Q: What is the target, and where does the binder sit?

A: The target is a glyoxalase from Bacillales, possibly just one domain of it. The binder, a nanobody, sits on a site made of helices, strands and loops. All structures and binding outcomes here are computed predictions, not assay results.

Q: The target sequence is: MNMIKGLLHAQITIPTGAEKEARAFYCDVLGLEEVSKPASLIDREGFWLKAGDRTLFVGVSDTEGRNAYLSYEVANIDDMRERLQSYGILLKECKAIPDYERFECFDPFGNILEFIMPISAFTYCS

The starting nanobody is: EVQLVESGGGLVQAGGSLRLSCAASGRTSNIVSMGWFRQAPGKERTFVARIRALLGFTYYADSVKGRFTISRDNAKNTVYLQMNSLKPEDTAIYYCAAEEASYDGSRWSYWGQGTQVTVSS

Predicted structure:
């Protein structure tokens, strides 16, 4: 067993004043569930999201450029593609990776999101 | 490439109003915001207002909050800046800009030629 047990959470950053817009994107457009802040961080600017069994912290920072490049596994990548395109988001189709379908886009603030779905062996059976 | 053309500048008395327009043409891929900046003589260019491309959220510099309103008409690819209660310190060249996202972050990559706004006391 490795000394590191796993990734506990990830963080992305948004500009000061952008929390409402970030919720509209990550919760309403992407469908992530907002969860309570840890009690010790109740006064920290930002909010927490549930992404499967892990959490994502959306933190306020006025740093340059994007601070995170995160991959999100999706259950149906065609549904995600269609939903994002319905908002006029430009999707970047990435180089193929064996056994995966994927694409990238930017959130409203310039952070990169990759959406990825494993292609099972049963997908190729005829 | 994005081309931006401003219009609507002019001379106005303090307390008056102007509406600036910015028509965008060309490729608008990866554009995350449209916005306005201004530059007074001898000063650095400063942020005025931004409207996000995706969900239309708006943001303003503190010096213009409550007086200026940014809006857009997606059918015309045009962004507007409604400037009310103008003050002499609002005198500047106003530039339309488009913010582009890339793997190195986001930048205000595209700029118009500017339109002069002069507010007389």
């Amino acid at each position: 067993m490795n000394m590191i047990k796993g990734l506990l959470h990830a963080q992305i950053t948004i500009p000061t004043g952008a929390e409402k817009e970030a919720r509209a994107f990550y919760c309403d457009v992407l469908g992530l569930e907002e969860v309570s802040k840890p009690a010790s961080l109740i006064d920290r600017e930002g909010f927490w999201l549930k992404a499967g069994d892990r959490t994502l912290f959306v933190g306020v920072s006025d740093t340059e450029g994007r601070n995170a490049y995160l991959s999100y596994e999706v259950a149906n990548i065609d549904d995600m593609r269609e939903r994002l395109q319905s908002y006029g988001i430009l999707l970047k189709e990435c180089k193929a990776i064996p056994d995966y379908e994927r694409f990238e886009c930017f959130d409203p603030f310039g952070n990169i999101l990759e959406f990825i779905m494993p292609i099972s062996a049963f997908t190729y059976c005829s | 490439e994005v081309q931006l053309v401003e219009s609507g500048g002019g001379l106005v008395q303090a307390g008056g109003s102007l509406r600036l327009s910015c028509a965008a043409s060309g490729r608008t891929s990866n554009i995350v915001s449209m916005g306005w900046f201004r530059q007074a003589p001898g000063k650095e260019r400063t942020f005025v207002a931004r409207i996000r491309a995706l969900l239309g959220f708006t943001y303003y510099a503190d010096s213009v909050k409550g007086r200026f309103t940014i809006s857009r008409d997606n059918a015309k690819n045009t962004v507007y800046l409604q400037m009310n209660s103008l003050k002499p310190e609002d005198t500047a060249i106003y530039y339309c800009a488009a913010e582009e996202a890339s793997y190195d972050g986001s930048r205000w990559s595209y700029w118009g030629q500017g339109t002069q706004v002069t507010v007389s006391s």

With each chain numbered sequentially, not by an antibody scheme, what touches what?

A: In the binder's CDR2 loop, R52, L54, L55, F57 and Y59 cover the target around E21, F25 and P108. N30 in CDR1 and A101 in CDR3 meet target F106, while binder Y103 reaches target E104 and its neighbours.

Q: The first mutant changes M to V at position 34 and D to E at position 104 of the binder. What happens?

A: Neither old residue touches the target steadily. Predicted binding is improved, and both substitutions are kept. V34 still makes no steady contact and binder E104 only grazes target N67, so the contacts don't explain the gain.

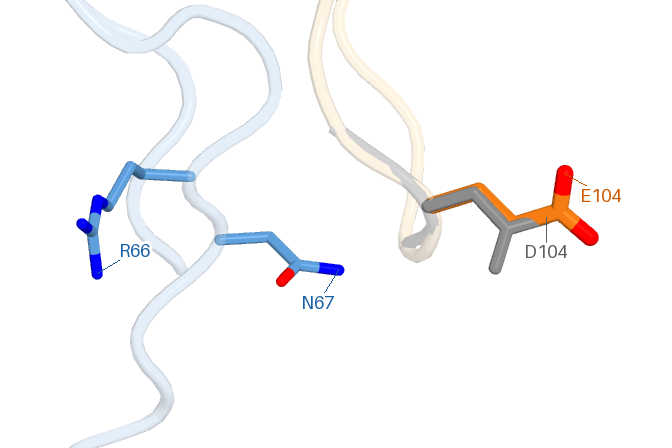
D to E at binder position 104 near target R66 and N67, with the old side chain gray, the new one orange and the target blue. The close-ups each come from a single predicted structure, whose polar contacts are dashed; some don't hold up in repeat predictions, and the text doesn't count them.

Q: Building on that, what about Y to E at position 103?

A: Y103 hydrogen-bonds to target K92 and E104 and rests against them and I112. Predicted binding is greatly reduced, and the mutant has no reliable pose. Glutamate probably misses the ring's packing and may repel target E104.

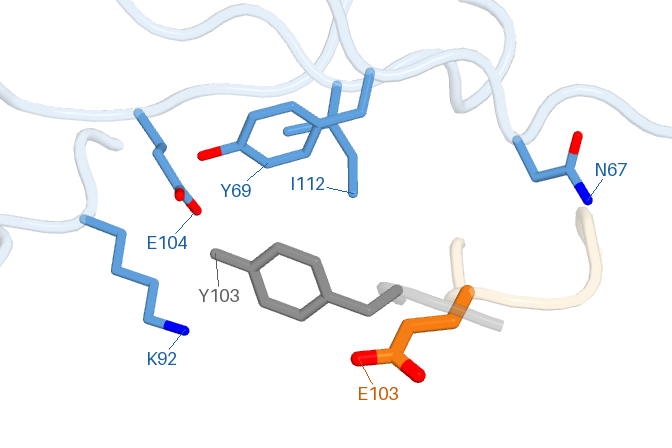
Y to E at position 103, with target K92, E104 and I112.

Q: And F to R at position 57?

A: F57 lies against target K20, E21 and A24. The substitution is expected to hurt badly, leaving the binder's placement uncertain. Despite its charges, this helix may offer mainly a carbon surface that suits a flat ring.

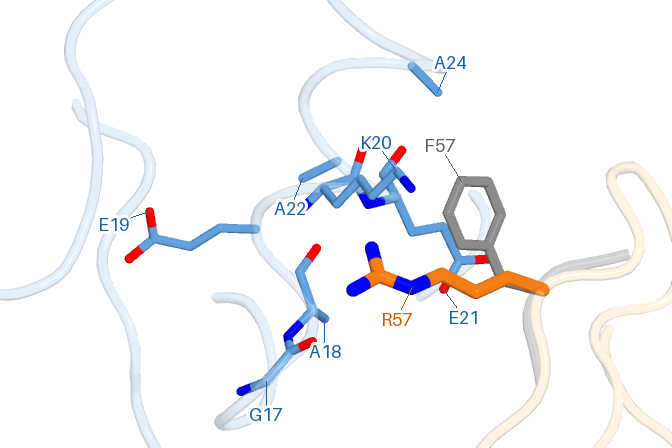
F to R at position 57, overlaid on the earlier pose beside target K20, E21 and A24.

Q: What does S to W at position 102 do?

A: S102, in CDR3, only brushes target F106. Predicted binding is sharply reduced, with no dependable pose. There may be no room for so large a side chain.

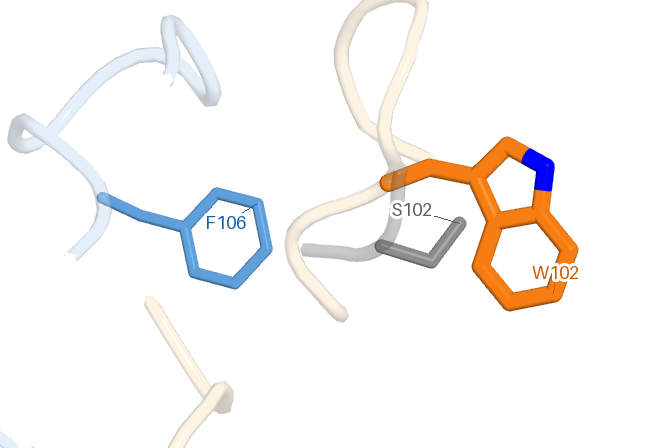
S to W at position 102, overlaid on the earlier pose beside target F106.

Q: How about R to K at position 50 with R to Y at position 52?

A: R50 has no stable contact, while R52 lies against target E21 and F109 and forms a salt bridge with E21. Predicted binding is reduced. K50 skims target P15, and Y52 keeps the packing without the bridge. Target E21 gains backbone hydrogen bonds involving binder L55 and F57, plus packing from L55, but loses binder Y59. The missing charge pair is a plausible cause, though neither substitution is isolated.

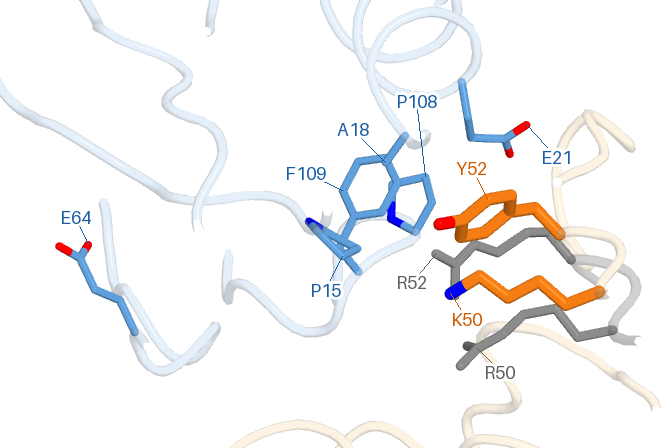
R to K at position 50 and R to Y at position 52, with target P15, E21 and F109.

Q: What comes of L to I at position 54?

A: L54 touches target F25, Y87, I89 and P108. The substitution is expected to help, and this becomes the best design so far. I54 rests on just I89 and P108 in this model, so added contact isn't the explanation. Branching closer to the backbone may steady the loop.

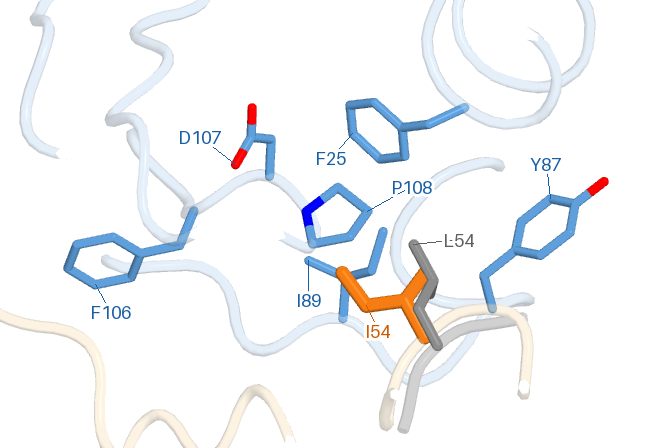
L to I at position 54, with target F25, Y87, I89 and P108.

Q: Then I to R at position 54 with L to V at position 55?

A: I54 meets target I89 and P108, and L55 meets target A24, F25, V29 and Y87. Predicted binding is greatly reduced, and no clear pose emerges. This hydrophobic patch may reject arginine's charge, valine may be too short, or both.

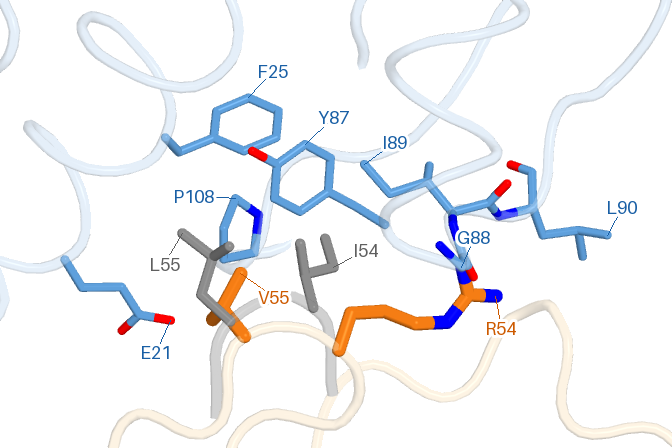
I to R at position 54 and L to V at position 55, overlaid on the earlier pose near target F25, Y87 and I89.

Q: What about F to K at position 57 with Y to T at position 103?

A: F57 covers target K20, E21 and A24. Y103 hydrogen-bonds to target K92 and E104, lies against E104 and I112, and now has a backbone hydrogen bond with N67. The pair is expected to hurt severely. No trustworthy pose remains, and losing either ring could be responsible.

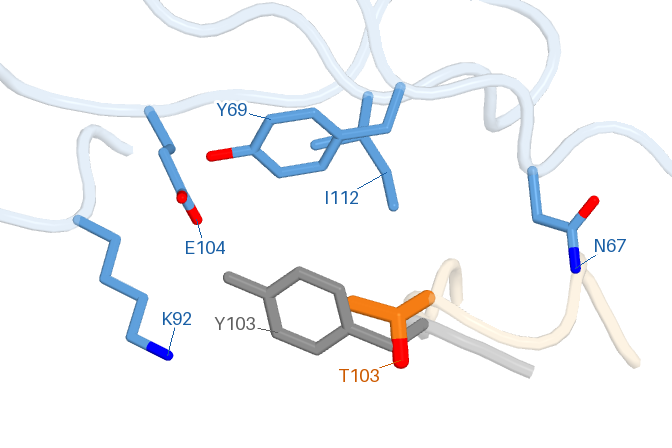
Y to T at position 103, overlaid on the earlier pose near target N67, K92, E104 and I112.

Q: And F to K at position 57 alone?

A: This removes the same ring from target K20, E21 and A24. Predicted binding is again greatly reduced, with no settled placement, so this substitution suffices even with binder Y103 intact. Like arginine, lysine seems a poor replacement for the ring's surface.

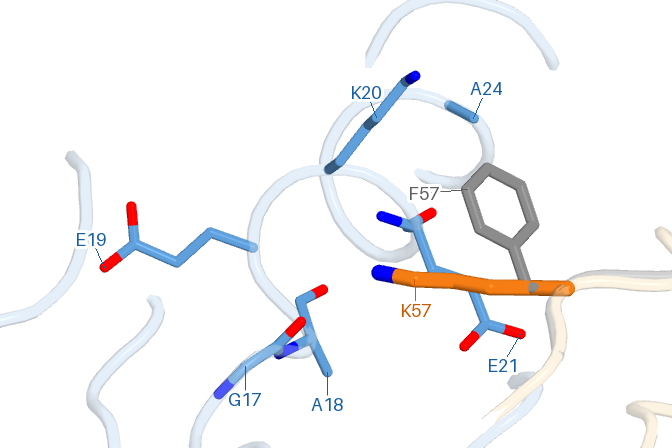
F to K at position 57, overlaid on the earlier pose beside target K20, E21 and A24.

Q: How does Y to W at position 59 fare?

A: Y59 leans on target E21 and hydrogen-bonds to it. Predicted binding is steeply reduced, and the pose is unresolved. Tryptophan is bulkier and lacks the hydroxyl, so it probably cannot reproduce that bond's geometry.

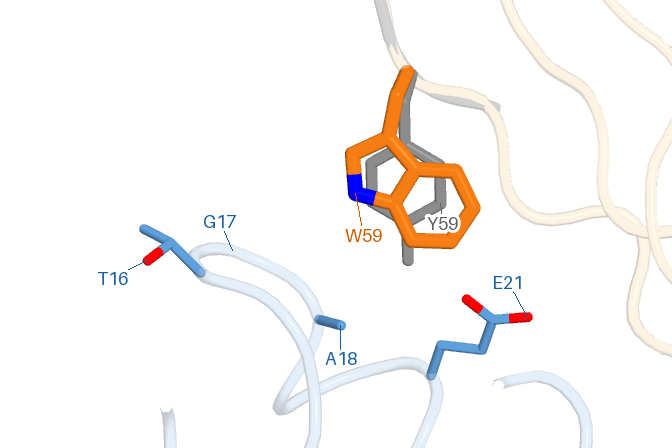
Y to W at position 59, overlaid on the earlier pose near target A18 and E21.

Q: What of I to L at position 54 with L to F at position 55?

A: I54 contacts target I89 and P108, beside L55 on target A24, F25, V29 and Y87. This mutant is expected to hurt. L54 touches target F25, Y87 and I89, and F55 keeps its predecessor's partners. However, binder F57 loses target A24, Y59 stops packing against target E21, and Y103 loses its bond with target N67. The larger ring may shift the binder, but the mutant also undoes a helpful substitution.

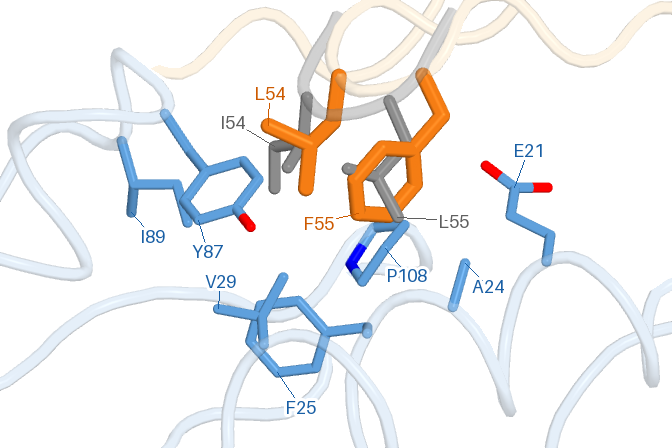
I to L at position 54 and L to F at position 55, with target A24, F25, V29, Y87 and I89.

Q: And N to G at position 30 with R to P at position 52?

A: N30 rests on target F106, while R52 pairs with target E21 and touches F109. Predicted binding is greatly reduced. G30 hardly reaches F106, and P52 retains only packing against E21. Binder V32 and L55 also lose target P108 and V29, respectively. The lost salt bridge may matter, and either new residue could reshape its loop.

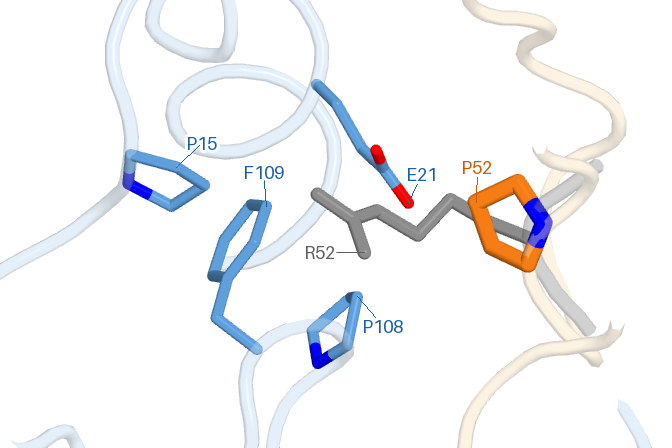
R to P at position 52, with target E21, P108 and F109.

Q: What happens with Y to V at position 103?

A: Y103 bonds with target N67, K92 and E104 and covers I112. Valine is expected to hurt considerably, and it yields no reliable pose. Hydrophobicity alone seems insufficient where tyrosine supplies reach, a ring and a hydroxyl.

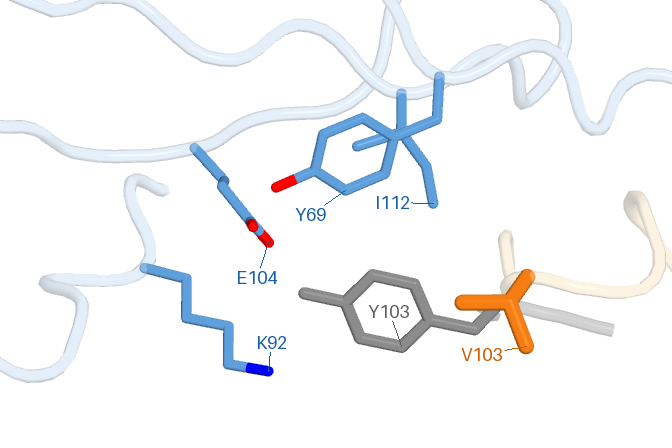
Y to V at position 103, with target K92, E104 and I112.

Q: And Y to A at position 59?

A: Y59 hydrogen-bonds to target E21 and lies against it. Predicted binding is much reduced. A59 has no lasting contact, and binder V32 loses target P108, although binder S29 gains target L90. That gain apparently cannot offset losing the tyrosine's hold on E21.

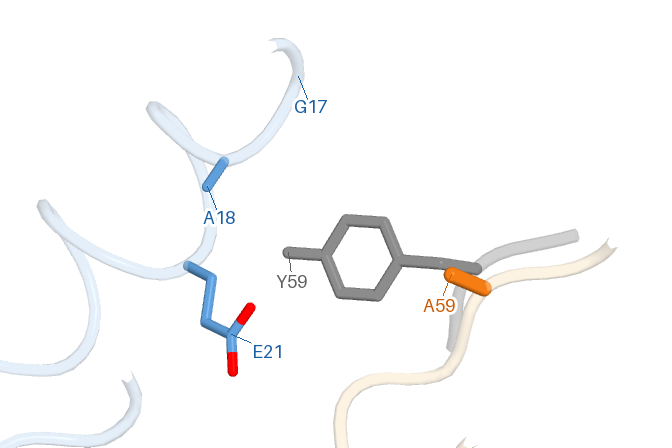
Y to A at position 59, with target G17, A18 and E21.

Q: How about V to I at position 32?

A: V32, in CDR1, sits against target P108. Predicted binding is improved, making this the best design so far. I32 contacts target F109 instead, and binder Y59 keeps its hydrogen bond to target E21 but not its packing. The extra carbon may give a better fit against the aromatic ring of F109.

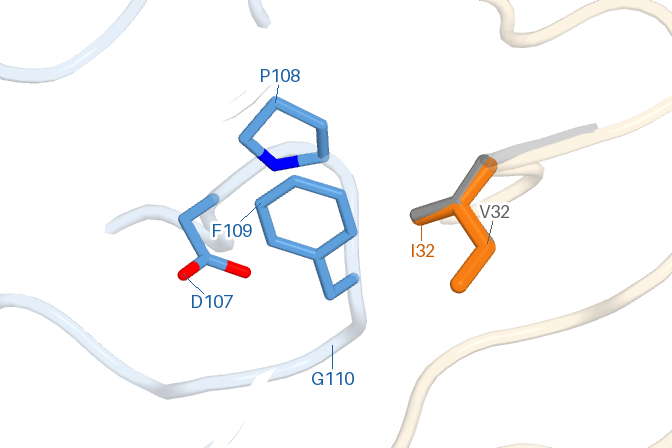
V to I at position 32, with target P108 and F109.

Q: What follows from S to N at position 29 with Y to M at position 59?

A: S29 grazes target L90, and Y59 bonds to target E21. Predicted binding is strongly reduced. N29 remains at the fringe of L90, while M59 has no steady contact. Neither substitution is isolated, but losing the hydroxyl fits the other results at position 59.

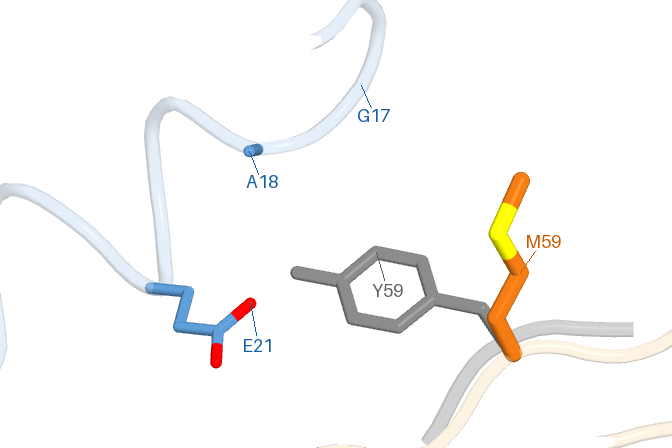
Y to M at position 59, with target G17, A18 and E21.

Q: What does F to L at position 57 do?

A: F57 still spans target K20, E21 and A24. Leucine is expected to hurt greatly, and the binder cannot be placed with confidence. Since a nonpolar replacement fares poorly too, the ring's shape probably matters, beyond simply avoiding charge.

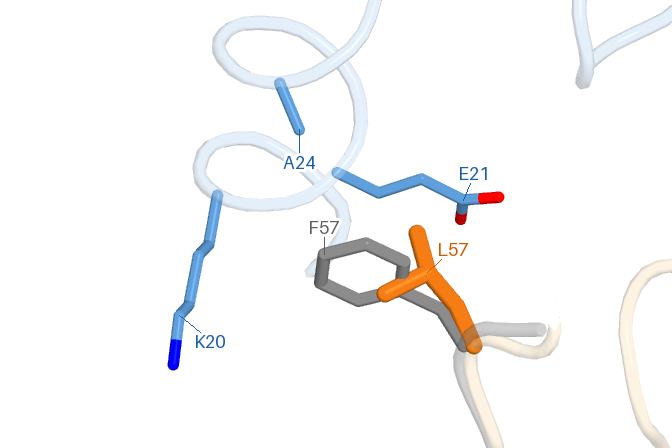
F to L at position 57, overlaid on the earlier pose beside target K20, E21 and A24.

Q: And I to L at position 32 with L to D at position 55?

A: I32 touches target F109, and L55 touches target A24, F25 and Y87. Predicted binding is greatly reduced, without a convincing pose. Burying aspartate in a hydrophobic patch is a likely cost, though L32 may contribute.

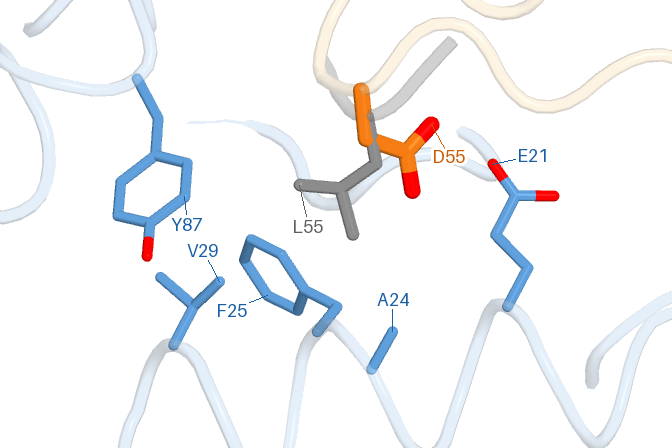
L to D at position 55, overlaid on the earlier pose near target A24, F25 and Y87.

Q: Which design is best overall?

A: It combines V to I at position 32, M to V at position 34, L to I at position 54 and D to E at position 104. Predicted binding is greatly improved over the start, and the interface is modelled with confidence.

Its sequence is: EVQLVESGGGLVQAGGSLRLSCAASGRTSNIISVGWFRQAPGKERTFVARIRAILGFTYYADSVKGRFTISRDNAKNTVYLQMNSLKPEDTAIYYCAAEEASYEGSRWSYWGQGTQVTVSS

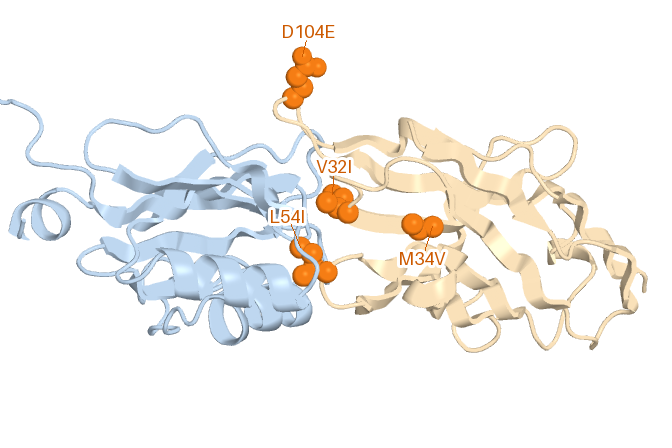
The whole final complex, with the target pale blue, the binder pale orange and side chains that differ from the start as orange spheres.

Q: So what does this target want from a binder?

A: The predictions favor surrounding target E21 with a salt bridge from binder R52, a hydrogen bond from Y59 and the flat ring of F57. They also favor tyrosine at binder position 103, bonding to target E104 and covering I112, while binder N30 and A101 rest on target F106.

The hydrophobic surface is best served by aliphatic side chains: I32 against target F109, I54 against target F25, I89 and P108, and L55 against target A24, F25 and Y87. Predicted gains come from conservative substitutions. The predictions argue against replacing the aromatics at binder positions 57, 59 and 103 or putting tryptophan at 102. Less certainly, since those substitutions come in pairs, they also disfavor removing R52 or placing charge at 54 or 55.